# A Minibinder Against the Molybdopterin Synthase Catalytic Subunit

A tryptophan, with its broad indole ring, sits on a strand at one side of this binding site. Nearby lie a tyrosine in a loop and a helix presenting serine, methionine and histidine. The target is the molybdopterin synthase catalytic subunit from Bacteroidota, and the binder has 88 residues.

Target sequence: MIHIDLTDQPIDVAAALRTVEDDGAGAINTFIGAVRNKSTGRPVVRLEYEAYDSMALHQLRKVAEQAVEQWPMLKKVTVIHRKGTLYIGDVAVVVAVSTPHRAESFAACQYIIDTLKQVVTIWKKEFYEDGDVWVAAHP

Starting binder: QEKLVPKEEQEGVVRALDKYLKYNLSKYKDKEINVTVDNRAKITVIAKVKGKTFEVSVGGVGVTKYELYDQIMEKMVELLQRVKDEVQ

Predicted starting complex, target first:
């Protein structure tokens, strides 16, 4: 089962991990992407994530489906991406997967985050102390 | 089929592709990015990077919204890889 969300609300990481619990899963793995105080060496004040929602949601789901095709033993996959204004320490993205055994949970989790960074049309604006704005495709 | 993705959807996709490409090609200073849509909902991306031209198209008659999104994923990865391979 695949759960995808693109939300303007704070991500509840504990709740996201619960969505991938399964009686047949001995392993849960997660990637948590948080806003750092620096990007490319410059102090960041805040981020804004933007997306074309219907396209981003579809693409996020497609990435998760591609992972299930490669790792058919995946029990559950959750991908939650936040959009809107985020400050330092805020969680921007959670990837959570569950598998019977640990090795595949690491592989699938990494595949999902690496792939969505490449292919999903979510972009961010970084706001620096001096007022500069930098637009970046997904973290 | 003569079905076209709605115009509002076409405009949203064009805007999103323009922003996505400006970021992903941001390390190339000598560049020009053009995203256009024709009267049959075909979206064409032309990227000119350091004197080389890269073109892909997505959409068109009979292409559904979700098929368009799939084509975009495939073609954008392809385009960016071609630029990386052919432009230093």
């Amino acid at each position: 089962m695949i759960h995808i969300d693109l939300t303007d609300q704070p991500i509840d990481v504990a709740a996201a991990l619960r969505t991938v619990e399964d009686d047949g899963a001995g392993a849960i793995n997660t990637f948590i992407g948080a806003v750092r105080n620096k990007s490319t060496g410059r102090p960041v004040v805040r981020l804004e994530y933007e997306a074309y929602d219907s396209m981003a949601l579809h693409q996020l789901r497609k990435v998760a489906e591609q992972a299930v095709e490669q790792w058919p033993m995946l029990k559950k996959v959750t991908v939650i991406h936040r959009k809107g204004t985020l400050y330092i320490g805020d969680v921007a993205v959670v990837v959570a997967v569950s598998t019977p055994h640990r090795a595949e949970s690491f592989a699938a989790c990494q595949y999902i985050i690496d792939t969505l960074k490449q292919v999903v049309t979510i972009w961010k604006k970084e706001f620096y102390e001096d007022g500069d704005v930098w637009v970046a495709a997904h973290p | 089929q003569e079905k076209l993705v709605p115009k509002e959807e076409q405009e949203g996709v064009v805007r999103a592709l323009d922003k996505y490409l400006k970021y992903n090609l941001s390390k190339y200073k000598d560049k020009e990015i053009n995203v256009t849509v024709d009267n049959r909902a075909k979206i064409t991306v032309i990227a000119k990077v350091k004197g080389k031209t890269f073109e892909v198209s997505v959409g068109g008659v009979g292409v559904t919204k979700y098929e368009l999104y799939d084509q975009i994923m495939e073609k954008m990865v392809e385009l960016l890889q071609r630029v990386k391979d052919e432009v230093q």

Every structure here is computed, and every change in binding is a model's judgment of the interface, not a measurement.

The binder's helix 1 lies along the target's Y52 and W123 and reaches the loop around A137. Its helix 2 faces the target's helix from S54 to K62, along with V119. Each design is compared with the working design, the best so far, which begins as the starting binder.

## 1. M73->D

Q: What is the expected binding outcome of M73->D?

A: Probably greatly diminished binding. The binder's M73, on helix 2, rests against the target's Q59, K62 and V119. With aspartate, the model cannot place the binder reliably. A short, charged side chain plausibly cannot replace methionine's long nonpolar surface, even with a lysine nearby. We keep the starting binder.

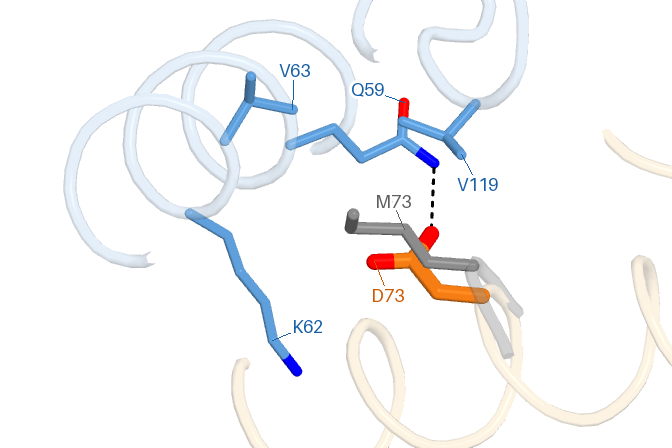
M73->D beside the target's Q59, K62, V63 and V119, with the old side chain gray, the new one orange and target residues blue. Throughout, dashed lines are the polar contacts of just the one model drawn; the description keeps to bonds found in a majority of the models.

## 2. A16->I

Q: Could A16->I boost the binder's affinity for the target?

A: No, it is predicted to reduce binding. Alanine on helix 1 touches the target's W123, and isoleucine also reaches Y52, M55 and T121. Meanwhile, the binder's Y20 loses the target's T121. The added bulk may crowd a close fit, so we keep alanine.

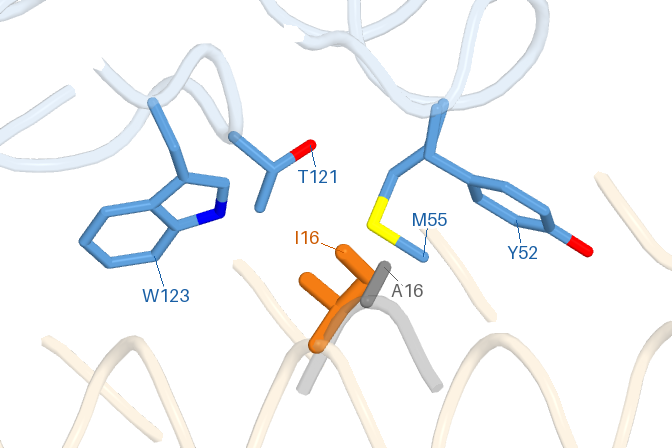
A16->I among the target's Y52, M55, T121 and W123.

## 3. M73->L

Q: Does binding rise after M73->L?

A: No, it falls in the prediction. Leucine retains the target's K62 and V119 but lets go of Q59. It is nonpolar like methionine, yet its shorter, forked shape seems less able to span this patch. Methionine stays.

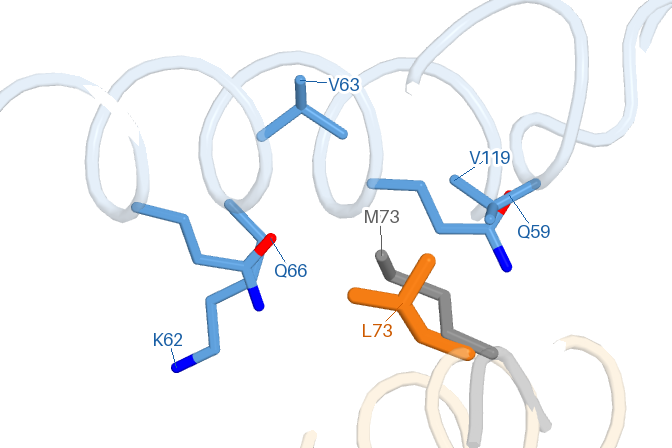
M73->L with the target's Q59, K62, V63, Q66 and V119.

## 4. Y69->F

Q: What should we expect from Y69->F?

A: Much weaker predicted binding. The binder's Y69, on helix 2, lies against the target's Y52, S54, M55 and H58 and hydrogen bonds to S54. Phenylalanine lacks only the hydroxyl, yet no dependable complex emerges. That suggests the hydroxyl helps seat the ring, and we keep tyrosine.

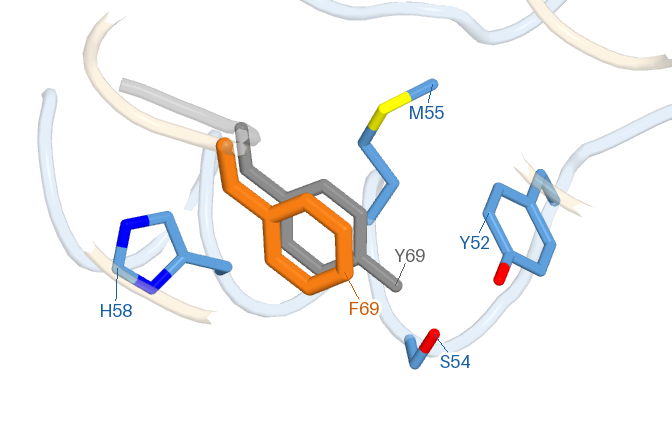
Y69->F near the target's Y52, S54, M55 and H58.

## 5. V13->N and A16->P

Q: Could V13->N together with A16->P strengthen binding?

A: No, the model expects far weaker binding. These helix 1 positions originally touch the target's Y52 and W123, respectively, and after the swaps the binder's placement is uncertain. Asparagine makes a nonpolar contact polar, while proline can disrupt a helix. Either could be responsible, and neither is kept.

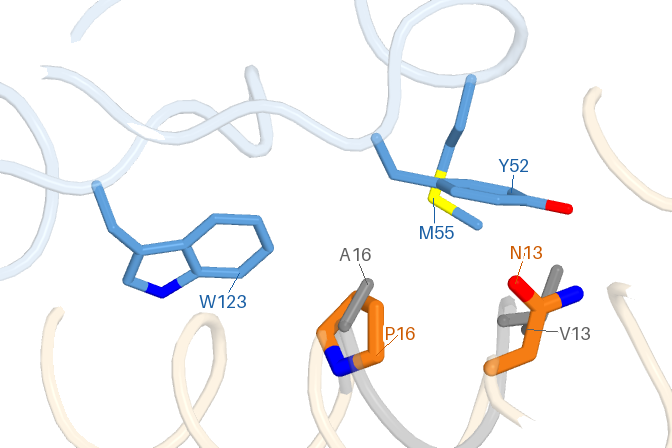
V13->N and A16->P with the target's Y52, M55 and W123.

## 6. G12->V and Y23->K

Q: Does binding rise after G12->V and Y23->K?

A: No, computed binding falls. On helix 1, valine settles against the target's Y52, which glycine only grazes. Farther along, tyrosine covers the target's W134, V135, A136 and A137, whereas lysine holds only A137. Losing the broad ring is a plausible cause, though the swaps are not tested separately. Both are dropped.

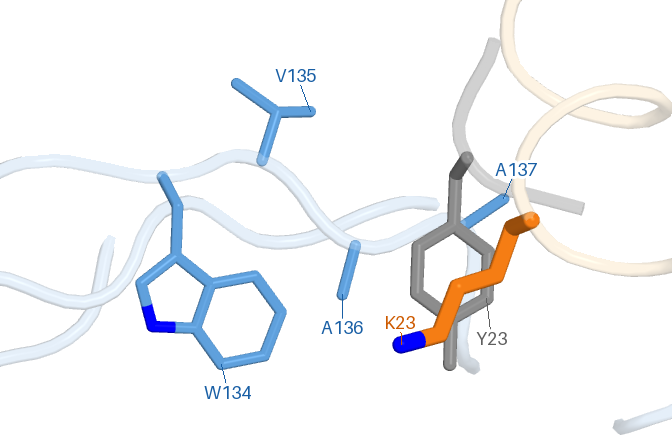
Y23->K beside the target's W134, V135, A136 and A137.

## 7. Y66->N

Q: What is the expected outcome of Y66->N?

A: Probably unchanged binding. Asparagine on helix 2 touches the target's H58 just as tyrosine does, although the binder's Y69 loses the target's Y52. This position apparently does not need an aromatic ring. With no clear gain, the starting binder remains the working design.

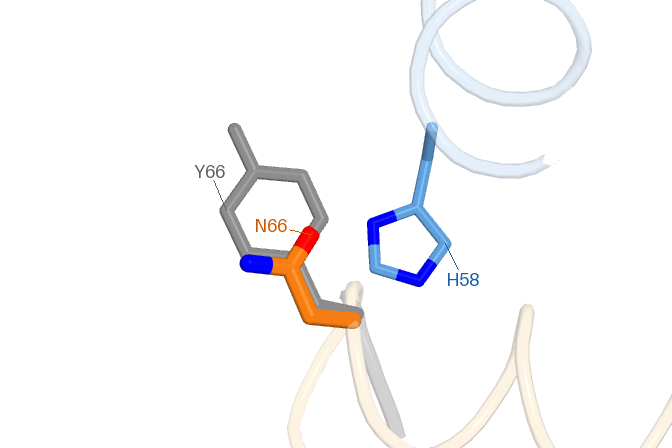
Y66->N next to the target's H58.

## 8. K3->I and N24->R

Q: Could K3->I with N24->R boost affinity?

A: Yes, predicted binding improves greatly. Binder position 3, in a loop, makes no lasting target contact with either side chain. On helix 1, N24 only brushes the target's A137, but the longer arginine hydrogen bonds to the backbone of the target's Q118.

The binder's A16 also gains the target's Y52, and its Y23 gains the target's W123 and K124. In exchange, the binder's E9 loses its hydrogen bond to the target's Y52, and Y69 loses contact with that same ring. Arginine looks the likelier contributor, but the swaps come together, so credit stays with the pair. Both enter the working design.

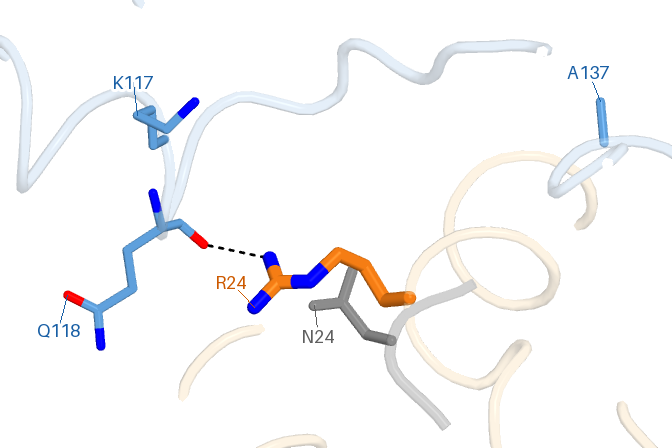
N24->R with the target's K117, Q118 and A137.

## 9. A16->I

Q: Does binding rise when A16->I is made in the new working design?

A: No, it falls sharply in the model. Isoleucine adds the target's M55 and T121 to alanine's Y52 and W123. But the binder's V13, Y23 and I72 lose the target's Y52, K124 and M55, respectively. As in design 2, bulk here appears to cost the neighbors their fit. Alanine stays.

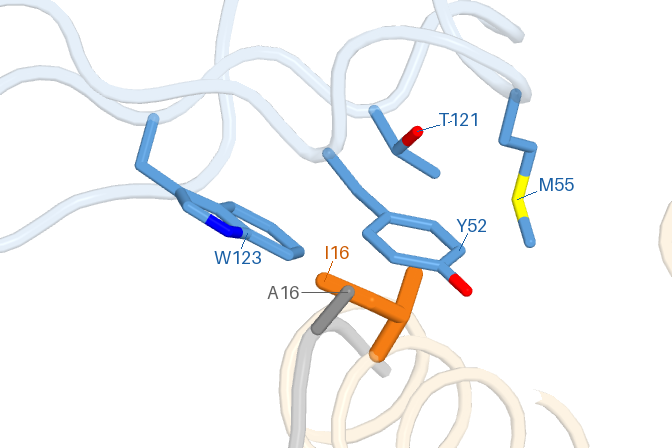
A16->I surrounded by the target's Y52, M55, T121 and W123.

## 10. Y69->F

Q: What is the expected outcome of Y69->F in this working design?

A: Probably greatly diminished binding. Phenylalanine gives up the hydrogen bond to the target's S54 and the packing on S54 and H58, lying instead against M55 and Q59.

The whole binder shifts. Its R15 forms a salt bridge with the target's E50 and its E9 regains a hydrogen bond to the target's Y52, but its Y20 and Y23 slip off the target's T121 and W123. The hydroxyl again seems to fix the binder's position, and we retain it.

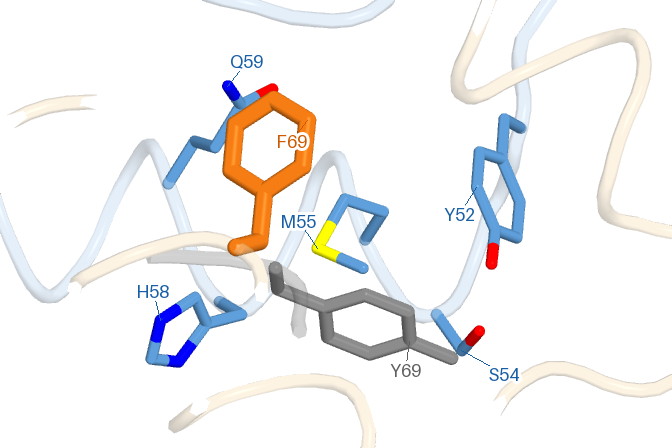
Y69->F with the target's Y52, S54, M55, H58 and Q59.

## 11. R24->S and Y69->V

Q: Could R24->S plus Y69->V tighten binding?

A: No, they are predicted to weaken it severely, and the model finds no convincing arrangement. Serine is probably too short for arginine's bond to the target's Q118 backbone. Valine has neither the ring nor the hydroxyl that tyrosine presents to the target's helix. We cannot divide the loss between them, and we keep neither.

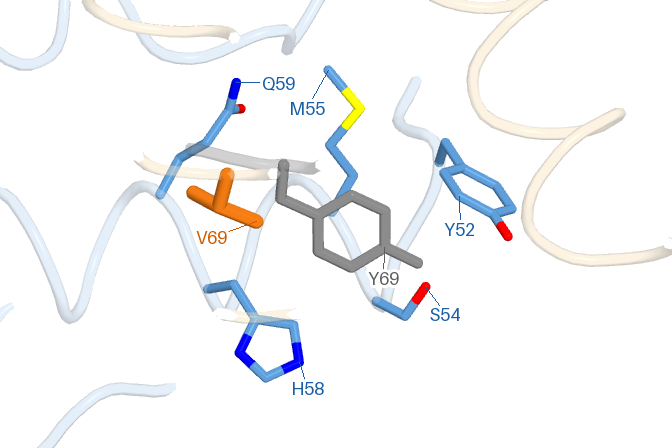
Y69->V near the target's Y52, S54, M55, H58 and Q59.

## 12. Y23->V and R24->K

Q: Does binding rise after Y23->V and R24->K?

A: No, modelled binding falls. Valine keeps the target's W123 but loses K124 and A136. Lysine still hydrogen bonds to the target's Q118 backbone and adds that of K117. Elsewhere, the binder's V13 gains the target's M55, while its A16, Y20 and V77 lose the target's W123, T121 and V119. Since lysine preserves the backbone bond, suspicion falls on the missing ring, without proof. The working design stands.

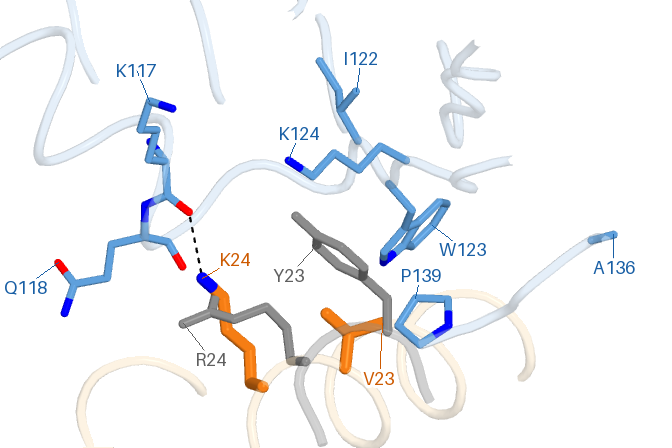
Y23->V and R24->K with target residues including K117, Q118, W123, K124 and A136.

## 13. E9->L and Y69->W

Q: What should we expect from E9->L with Y69->W?

A: Far weaker predicted binding, with no trustworthy placement of the binder. Leucine removes a charge on helix 1 beside the target's Y52. Tryptophan is aromatic, but its larger ring may not fit where tyrosine bonds to the target's S54. That would agree with the other swaps at binder position 69, though leucine may contribute too. Both are discarded.

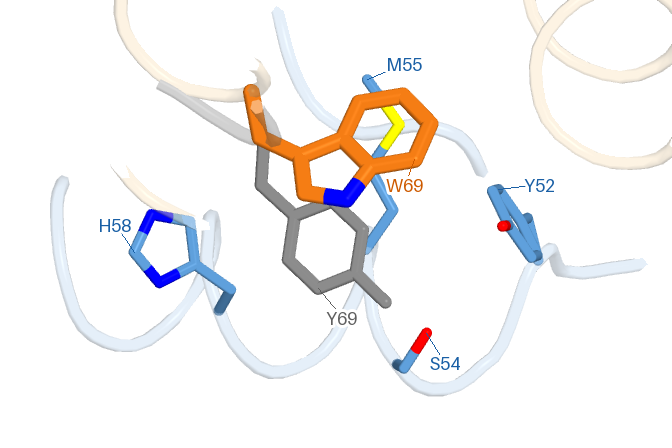
Y69->W beside the target's Y52, S54, M55 and H58.

## 14. G12->A and V77->I

Q: Could G12->A and V77->I boost affinity?

A: No, predicted binding stays about level. Alanine packs against the target's Y52 where glycine scarcely reaches, and isoleucine on helix 2 keeps valine's contact with the target's V119. The binder's Y69 picks up the target's Y52 as A16 loses it. These modest additions of bulk seem only to trade contacts, and we carry neither forward.

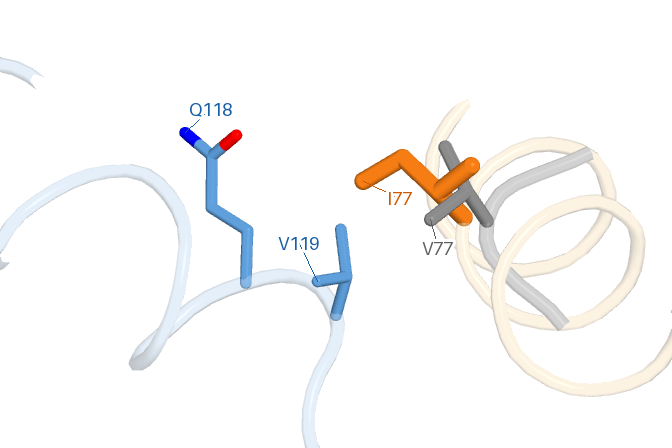
V77->I next to the target's Q118 and V119.

## 15. K22->F

Q: Does binding rise after K22->F?

A: No, it is expected to fall. Lysine on helix 1 has no persistent target contact, while phenylalanine lies against the target's A136, A137 and H138. The binder's E9 also regains its hydrogen bond to the target's Y52. These added contacts do not explain the decline. Lysine stays.

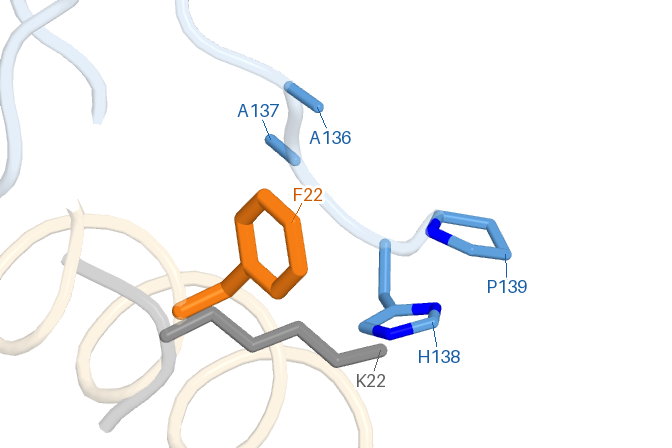
K22->F alongside the target's A136, A137, H138 and P139.

## 16. K19->F

Q: What is the expected binding outcome of K19->F?

A: Probably greatly diminished binding. Both side chains rest on the target's W123 from helix 1, and the binder's K65 even gains a hydrogen bond to the target's S54, so the contacts leave the drop unexplained. Charge may matter, since K19 forms a salt bridge with the target's E50 in the starting complex. We keep lysine.

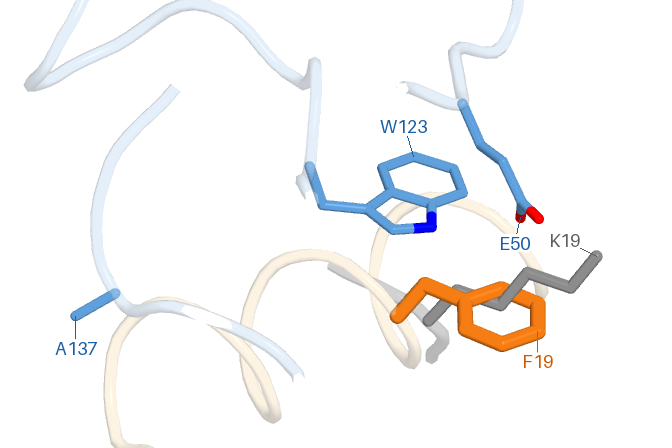
K19->F with the target's E50, W123 and A137.

## 17. M73->I

Q: Could M73->I strengthen binding?

A: No, the prediction is weaker binding. Isoleucine keeps the target's Q59 and V119 but loses K62, and the binder's E9 regains its bond to the target's Y52. Recall that leucine loses Q59 instead. Methionine's flexible, unbranched chain seems to reach across a span that neither branched residue covers, and it stays.

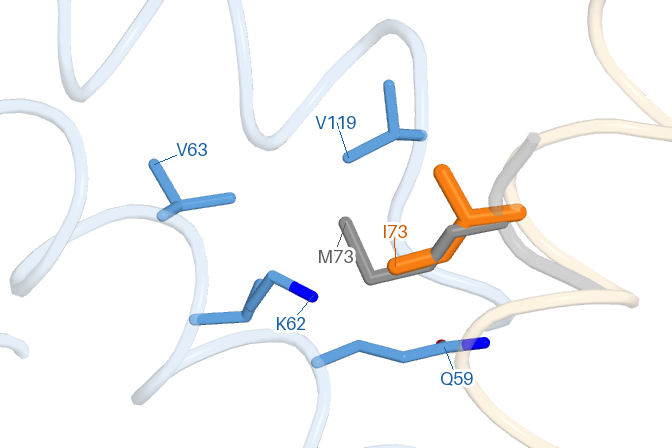
M73->I among the target's Q59, K62, V63 and V119.

## 18. V77->P

Q: Does binding rise after V77->P?

A: Yes, it rises in the model. Valine touches the target's V119, and proline keeps that contact while adding Q118. Proline often disturbs helices, but here its compact ring may nestle against the target, or it may adjust the course of helix 2. This swap joins the working design.

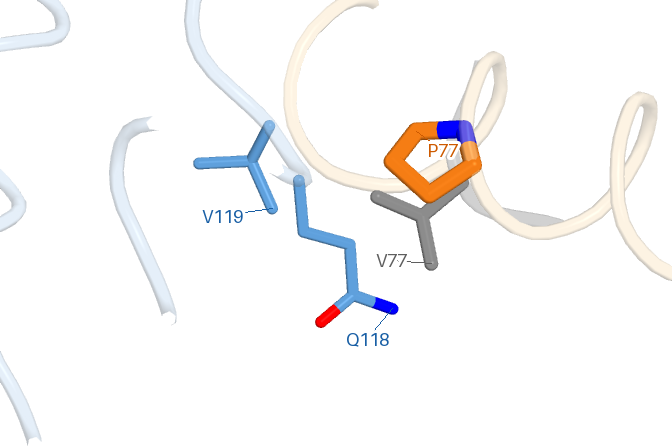
V77->P beside the target's Q118 and V119.

## 19. I72->V

Q: What is the expected outcome of I72->V?

A: Probably unchanged binding. The smaller valine on helix 2 still touches the target's M55. The binder's V13 gains that methionine and its K19 forms a salt bridge with the target's E50, while A16 loses the target's Y52. The extra carbon appears dispensable, but removing it brings no clear benefit, so isoleucine stays.

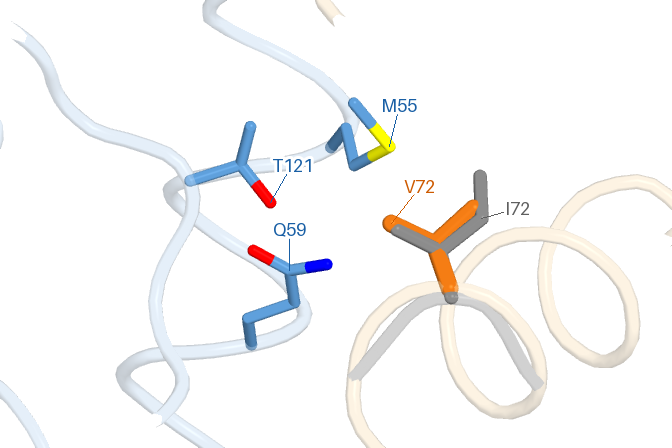
I72->V with the target's M55, Q59 and T121.

## What this target asks of a binder

The best overall is design 18, carrying K3->I, N24->R and V77->P. Its predicted binding is far better than the starting binder's, and its interface is modelled with confidence.

Final binder: QEILVPKEEQEGVVRALDKYLKYRLSKYKDKEINVTVDNRAKITVIAKVKGKTFEVSVGGVGVTKYELYDQIMEKMPELLQRVKDEVQ

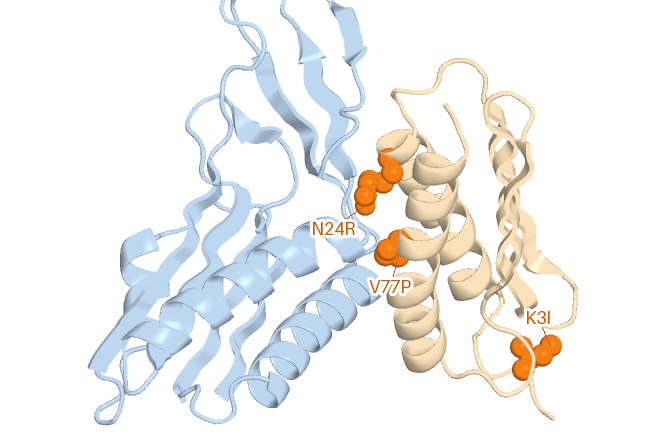
The final complex, with the target pale blue, the binder pale orange and the side chains that differ from the start as orange spheres.

On helix 2, the predictions favor tyrosine at 69 to hydrogen bond with the target's S54, methionine at 73 to span the target's Q59, K62 and V119, and proline at 77 against the target's Q118 and V119. The binder's D70, never varied, hydrogen bonds to the target's H58 and pairs with K62. Binder positions 66 and 72 tolerate the smaller residues tried.

On helix 1, they favor a small residue at 16 beside the target's Y52 and W123, and lysine at 19. Evidence from paired swaps also points to a broad ring at 23 and a long, positively charged hydrogen bond donor at 24, reaching the target's Q118 backbone.

The predictions argue against removing the hydroxyl at binder position 69, putting aspartate or a branched side chain at 73, crowding 16, or replacing the lysines at 19 and 22 with phenylalanine. Extra contact alone is a poor guide here, so judge each swap also by whether its neighbors keep their fit.